Minibinder substitutions against a HicB family nuclease

A helix-borne methionine, offering a flexible, nonpolar side chain, marked the binding site on the target, a bacterial HicB family nuclease of the RNase H fold. Beside its helix lay a more polar stretch of strands.

Target sequence: MMKLNNCTFTAVFVEEPKGGYSAYVEEIPGANTQGETLDEAKENLKDALQMVLESNKILSQKSVVAGSKSYRETIDLSE

Starting minibinder, 68 residues: RRRFDFAYALRVAYERVKRGRRLTEEDIEEIYERFVESLERAGLSPATIRRMGRDLLELLIALAELQQ

This is the structural model for those sequences.
Amino acid sequence: MMKLNNCTFTAVFVEEPKGGYSAYVEEIPGANTQGETLDEAKENLKDALQMVLESNKILSQKSVVAGSKSYRETIDLSE
Amino acid sequence: RRRFDFAYALRVAYERVKRGRRLTEEDIEEIYERFVESLERAGLSPATIRRMGRDLLELLIALAELQQ
Repeated sequence: MMKLNNCTFTAVFVEEPKGGYSAYVEEIPGANTQGETLDEAKENLKDALQMVLESNKILSQKSVVAGSKSYRETIDLSE
Repeated sequence: RRRFDFAYALRVAYERVKRGRRLTEEDIEEIYERFVESLERAGLSPATIRRMGRDLLELLIALAELQQ
């Protein structure tokens, strides 16, 4: 996972009835986790976000028709 | 640190697919069940467990379908 200039992700932490937290990333569907403490939930959420982004990266290639030409470029959002 | 959290469960499947190894229906079921059990032990509500489990399951199935 790379951090884009001036772009960050938003984490939401929800206190669970029996204690602890569930957490998710507003911008990325499916990136979610839980932890017994806020710090644990934060660390677990970062791991979940990284894995979701890596998985989505390879899944997105599924939509390319086999044998098609493709090109890669970096997108810079700093401006 | 929880052993079978969302990131770990997804990584198990992701690494297998990335290495070209088959992700079977049995593998998916085992990963899903272990993840759900970990959430139950953490005391999450049934509604939250269903949502998080569904999110994981969709990713696992999608990863397995890449191997066709």

The binder's first helix lay against target Met51 and its neighbours, while its third helix reached from target Asn32 to target Leu59 and Lys62. Each candidate was made from the current lead, initially the starting design, and all substitutions were in the binder. Every structure and effect described here came from a model, with no experimental test.

1. Serine in place of Asp5 and arginine in place of Leu66 were predicted to be severely damaging. Loop residue Asp5 had only grazed target Asn44, whereas Leu66, in the third helix, had rested against target Ile58, Leu59 and Lys62. No reliable complex emerged, perhaps because a positive charge suited neither those nonpolar residues nor the lysine.

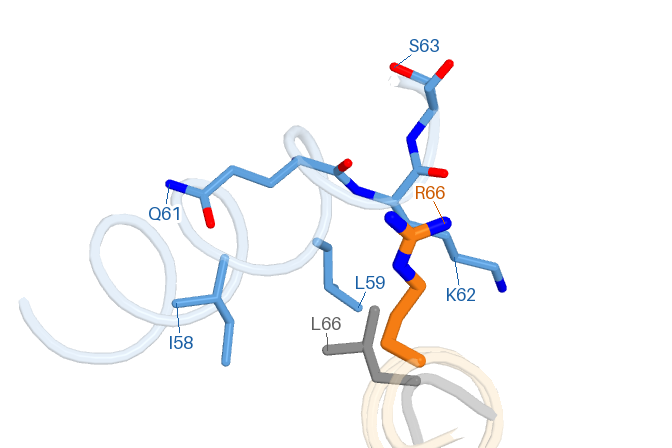
Arginine (orange) in place of Leu66 (gray), laid onto the earlier design's pose, with target residues including Ile58, Leu59 and Lys62 in blue. Throughout, dashed lines are the polar contacts of just the one model drawn; a bond that most other predictions lack is treated as absent in the text.

2. With tryptophan in place of Gly43 and isoleucine in place of binder Leu59, the predicted effect was negative. The glycine had brushed target Lys18, and the leucine target Val52, Asn56 and Leu59. Such light contacts did not explain why the binder could no longer be placed with confidence.

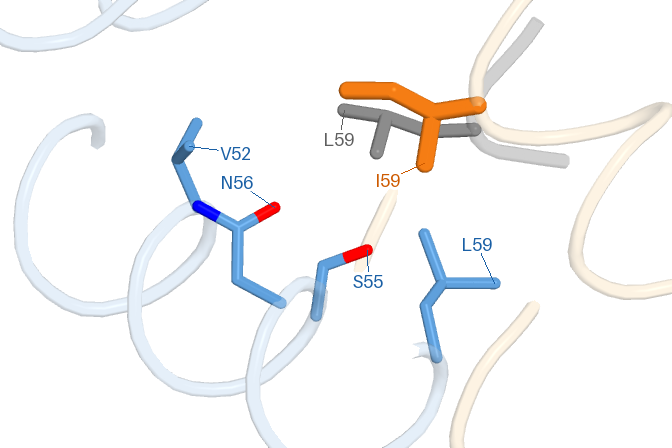
Isoleucine in place of binder Leu59, near target Val52, Asn56 and Leu59.

3. Methionine in place of Tyr14 and threonine in place of Met52 made the design less likely to bind, by the model. Tyr14, in the first helix, had covered target Met51, Glu54, Ser55 and Ile58 and hydrogen-bonded to Glu54; Met52, in the third, had met target Asn32 and Thr33. The new pose was uncertain, and losing the tyrosine's ring and hydroxyl may have contributed.

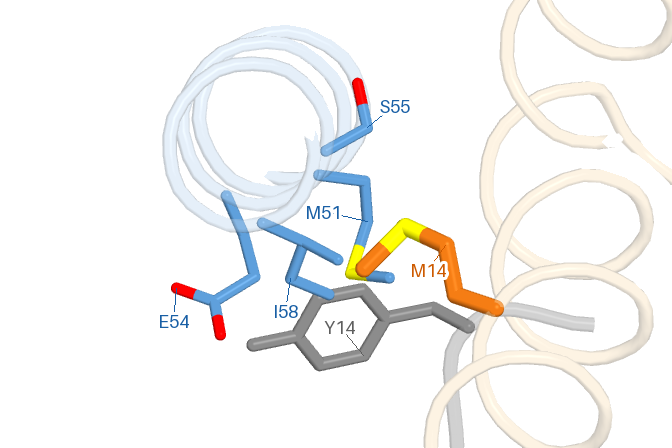
Methionine in place of Tyr14, with target Met51, Glu54, Ser55 and Ile58.

4. Glutamate in place of Arg34 and phenylalanine in place of Leu63 were predicted to be tolerated, with little net change. Position 34, in the second helix, made no lasting target contact either way. The phenylalanine kept target Leu59 but traded Ile58 for Ser55, while binder Leu66 lost touch with target Leu59. The ring apparently rearranged the packing without improving it, and the current lead stayed.

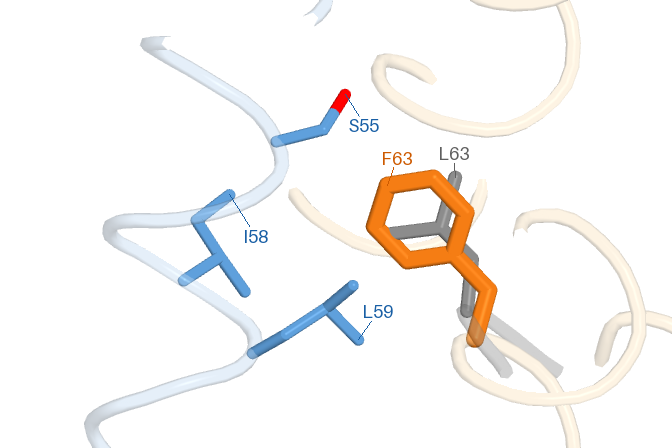
Phenylalanine in place of Leu63, beside target Ser55, Ile58 and Leu59.

5. Tryptophan in place of Phe6 and tyrosine in place of Arg11 had a strongly negative predicted effect. In the first helix, Phe6 had leaned on target Asn32 and Arg11 on target Met51. The model found no convincing arrangement, possibly because the broader rings fitted poorly there.

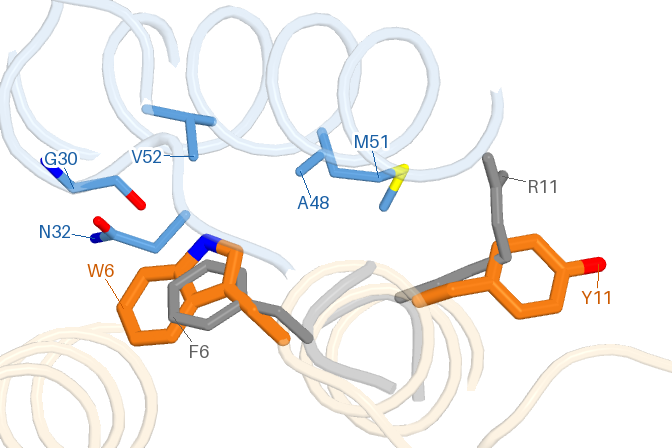
Tryptophan in place of Phe6 and tyrosine in place of Arg11, near target Asn32 and Met51.

6. The candidate with alanine in place of Leu10 and phenylalanine in place of Leu44 was much less likely to bind, by the model. Leu10 had nestled against target Met51, Val52 and Ser55, and loop residue Leu44 against target Glu16 and Gln34. No dependable pose remained; alanine may have left a hollow, or phenylalanine may have crowded the strands.

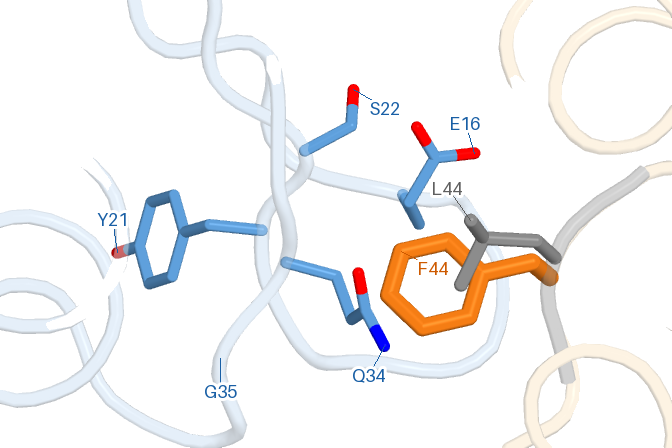
Phenylalanine in place of Leu44, with target Glu16, Tyr21 and Gln34.

7. Isoleucine in place of Leu10 and methionine in place of Arg11 were predicted to be highly damaging. Both original residues had contacted target Met51, and their replacements could not be reliably positioned. Nonpolar character alone seemed insufficient: isoleucine branches closer to the backbone than leucine, and methionine lacks arginine's charge.

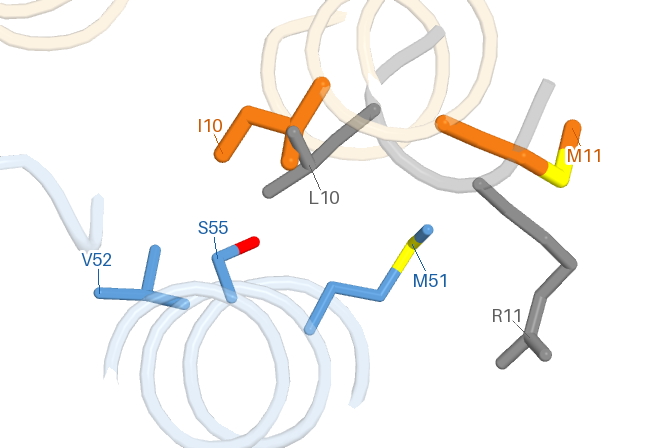
Isoleucine in place of Leu10 and methionine in place of Arg11, with target Met51, Val52 and Ser55.

8. For arginine in place of Ala42 and leucine in place of Ala62, the predicted effect was sharply negative. Ala42, in the second helix, had skimmed target Gln34, and Ala62, in the third, had sat against target Leu59. The complex became uncertain, suggesting that one or both sites lacked room for a longer side chain.

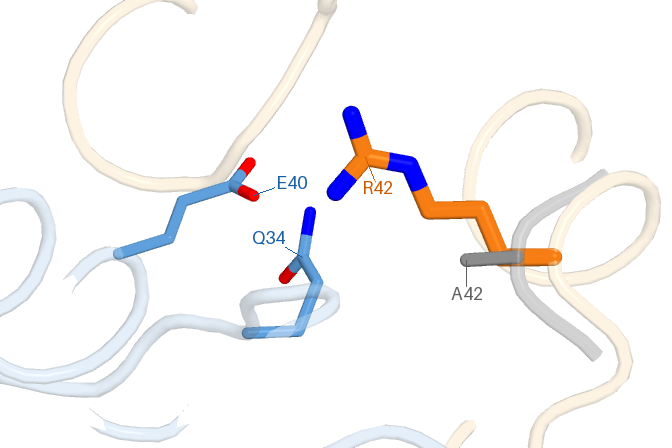
Arginine in place of Ala42, near target Gln34 and Glu40.

9. Valine in place of Leu10 and glutamine in place of Leu66 left binding far less likely, by the model. The leucines had covered nonpolar patches around target Met51 and Leu59, respectively. Shortening the first or making the second polar could have weakened that packing, though there was no trustworthy pose to inspect.

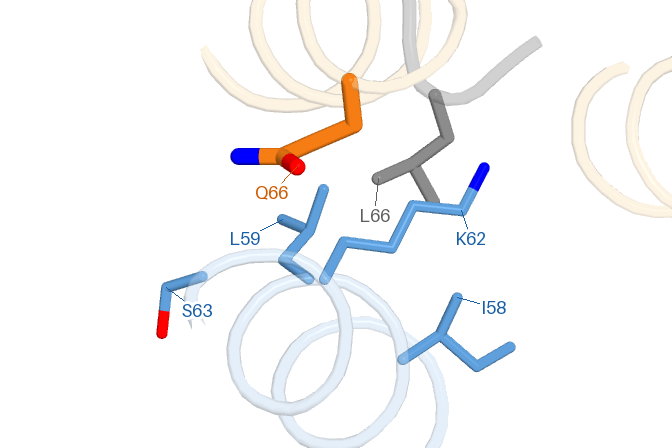
Glutamine in place of Leu66, beside target Ile58, Leu59 and Lys62.

10. Glutamate in place of Arg2 and isoleucine in place of Leu44 were predicted to be damaging. Of these loop residues, only Leu44 had held steady contacts, with target Glu16 and Gln34. The binder's placement was now unresolved, and altered branching at position 44 could not be separated from the charge reversal at position 2.

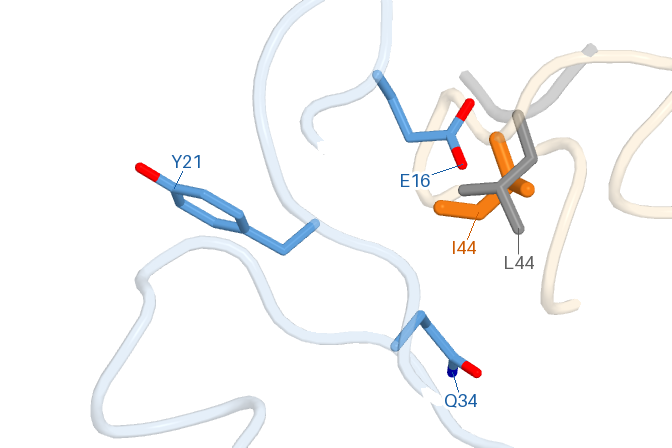
Isoleucine in place of Leu44, with target Glu16, Tyr21 and Gln34.

11. Pairing valine in place of Leu10 with methionine in place of Arg11 had a large negative predicted effect. The packing around target Met51 gave way to an ill-defined complex. As with isoleucine in candidate 7, the cost could have come from the branched residue, the shared methionine or both.

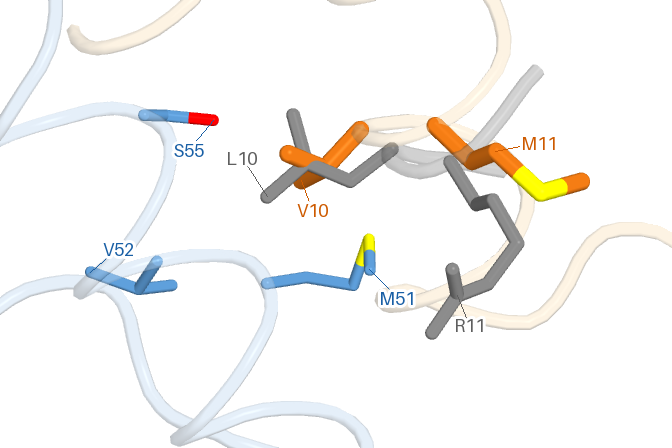
Valine in place of Leu10 and methionine in place of Arg11, with target Met51, Val52 and Ser55.

12. Methionine in place of Leu44 and valine in place of Leu66 were predicted to be highly advantageous. Met44 kept the contacts with target Glu16 and Gln34, while Val66 retained only target Lys62. Binder Ser45 gained backbone and side-chain hydrogen bonds to target Glu16, and binder Thr48 bonded to it too. The flexible, unbranched methionine may have let the loop settle against that glutamate, although neither substitution was tried alone. This candidate became the current lead.

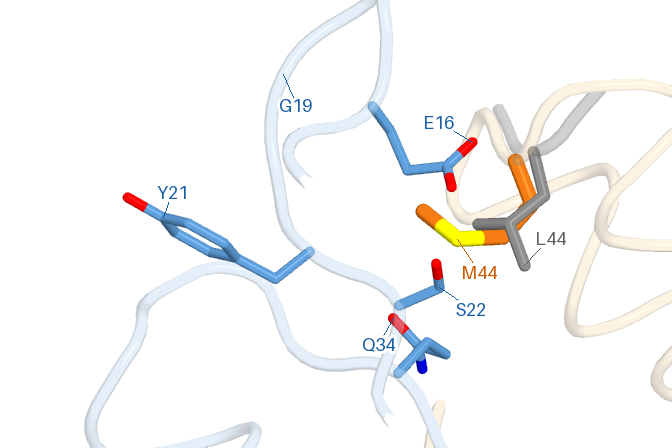
Methionine in place of Leu44, with target Glu16, Tyr21 and Gln34.

13. With phenylalanine in place of Leu10 and glycine in place of Ala62, the design was far less likely to bind, by the model. Leu10 had lain against target Met51 and Val52, and Ala62 against target Leu59. No credible pose followed. The ring may have been the wrong shape, while glycine removed a contacting methyl group and could have loosened the third helix.

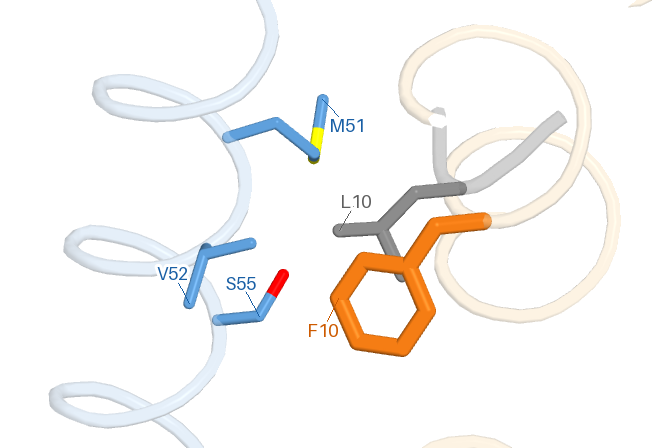
Phenylalanine in place of Leu10, beside target Met51, Val52 and Ser55.

14. The predicted effect of histidine in place of both Phe6 and Arg11 was strongly negative. His6 still met target Gly30 and Asn32, adding a hydrogen bond to the Gly30 backbone, and His11 still met target Met51. Binder Tyr14 lost its contact with target Ser55. These modest shifts did not explain so large a decline.

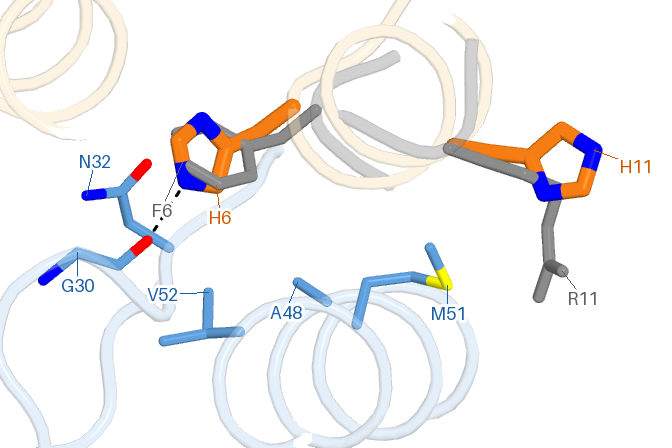
Histidine in place of Phe6 and Arg11, near target Gly30, Asn32 and Met51.

15. Leucine in place of Ala7 and asparagine in place of Ser45 were predicted to be very damaging. Ala7, in the first helix, had fitted against target Asp47 and Ala48, and loop residue Ser45 had hydrogen-bonded to target Glu16. The model could not settle on a complex; crowding at position 7 and disturbed loop bonds were both plausible causes.

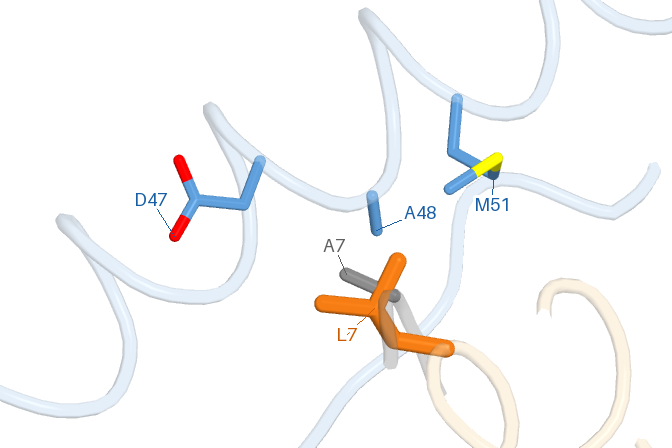
Leucine in place of Ala7, with target Asp47, Ala48 and Met51.

16. Asparagine in place of Ala7 and threonine in place of Arg51 made binding much less likely, by the model. Binder Arg51, in the third helix, had hydrogen-bonded to target Asn32, which threonine might not reach. Asparagine, like leucine, may have been too large beside target Asp47 and Ala48, but the pose was too uncertain to tell.

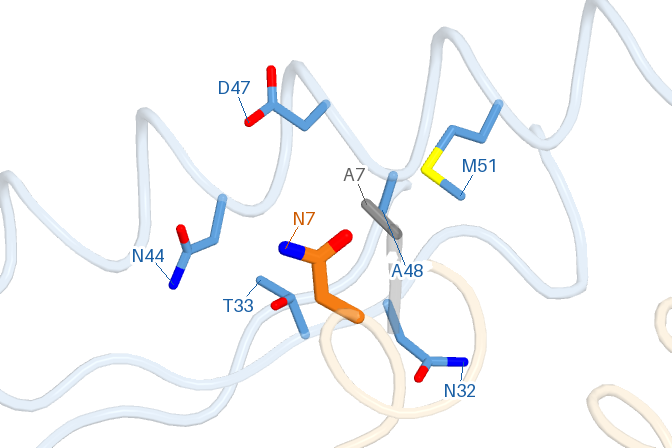
Asparagine in place of Ala7, near target Asn44, Asp47 and Ala48.

17. For threonine in place of Asp5 and glutamine in place of Met52, the predicted effect was positive. Position 5 still only grazed target Asn44. Gln52 preserved the packing against target Asn32 and Thr33 and added a hydrogen bond to the Thr33 backbone. An amide of similar reach to methionine plausibly suited this polar strand, though Thr5 may also have helped. Both substitutions were carried into the current lead.

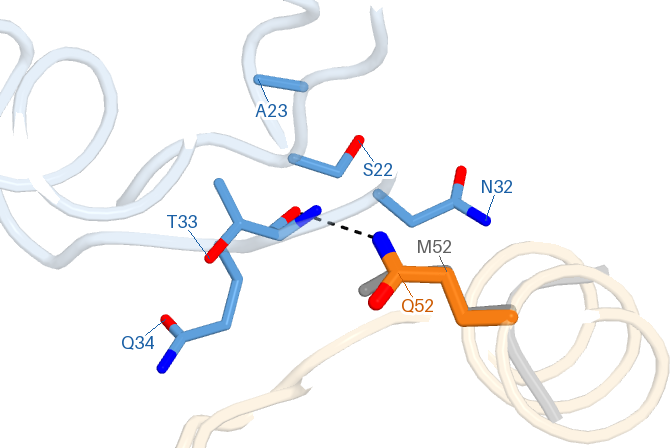
Glutamine in place of Met52, beside target Asn32, Thr33 and Gln34.

18. Serine in place of Thr5 and histidine in place of Ser45 were predicted to be damaging. Position 5 lost its faint contact with target Asn44. His45 kept the backbone hydrogen bond to target Glu16 and touched target Pro17, but the serine's side-chain bond to Glu16 was gone. That loss may have outweighed the new packing, and neither substitution was kept.

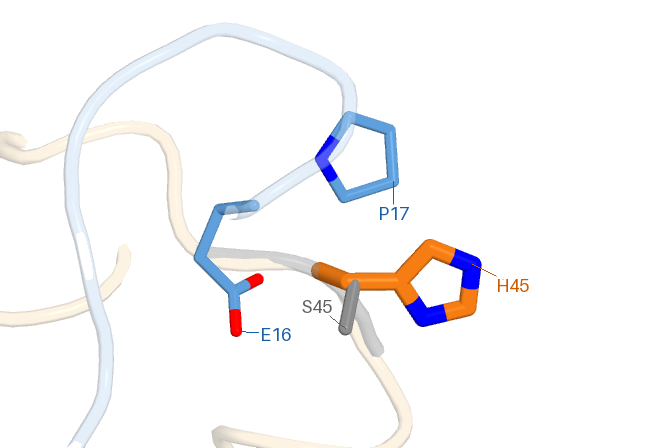
Histidine in place of Ser45, with target Glu16 and Pro17.

The best design overall was candidate 17, carrying threonine in place of Asp5, methionine in place of Leu44, glutamine in place of Met52 and valine in place of Leu66. By the model, it was far more likely to bind than the starting design, and its interface was confidently predicted.

Final sequence: RRRFTFAYALRVAYERVKRGRRLTEEDIEEIYERFVESLERAGMSPATIRRQGRDLLELLIALAEVQQ

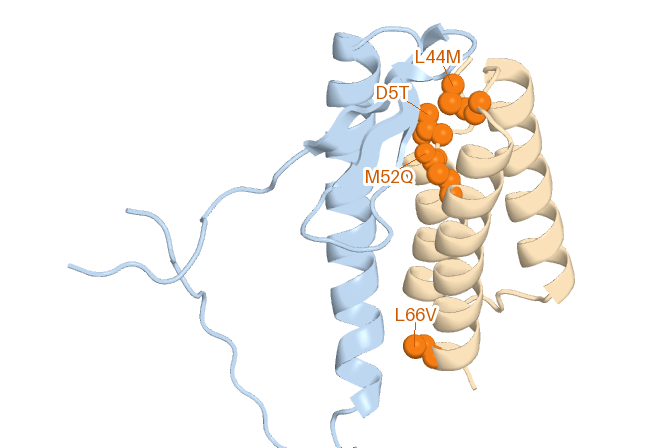
The whole final complex, with the target pale blue, the binder pale orange and side chains that differ from the start as orange spheres.

Along the target's helix, the predictions favored closely fitted packing: small Ala7 against target Asp47 and Ala48, Leu10 and the long Arg11 against target Met51, and Tyr14 with its hydrogen bond to target Glu54. Nonpolar Ala62, Leu63 and Val66 all met target Leu59 in the final complex, with Val66 also reaching target Lys62.

On the strand side, they favored aromatic Phe6 over target Gly30 and Asn32, flexible Met44 over target Glu16 and Gln34, and well-placed polar groups. These were the Ser45 and Thr48 hydroxyls for target Glu16, the Gln52 amide for the target Thr33 backbone, and Asp55 for target Asn32.

The predictions disfavored candidates that enlarged Ala7, replaced Phe6, Leu10, Arg11, Tyr14, Ser45 or Ala62, put phenylalanine or isoleucine at position 44, or put arginine or glutamine at position 66. Because the substitutions came in pairs, each of these single-position preferences remained an inference.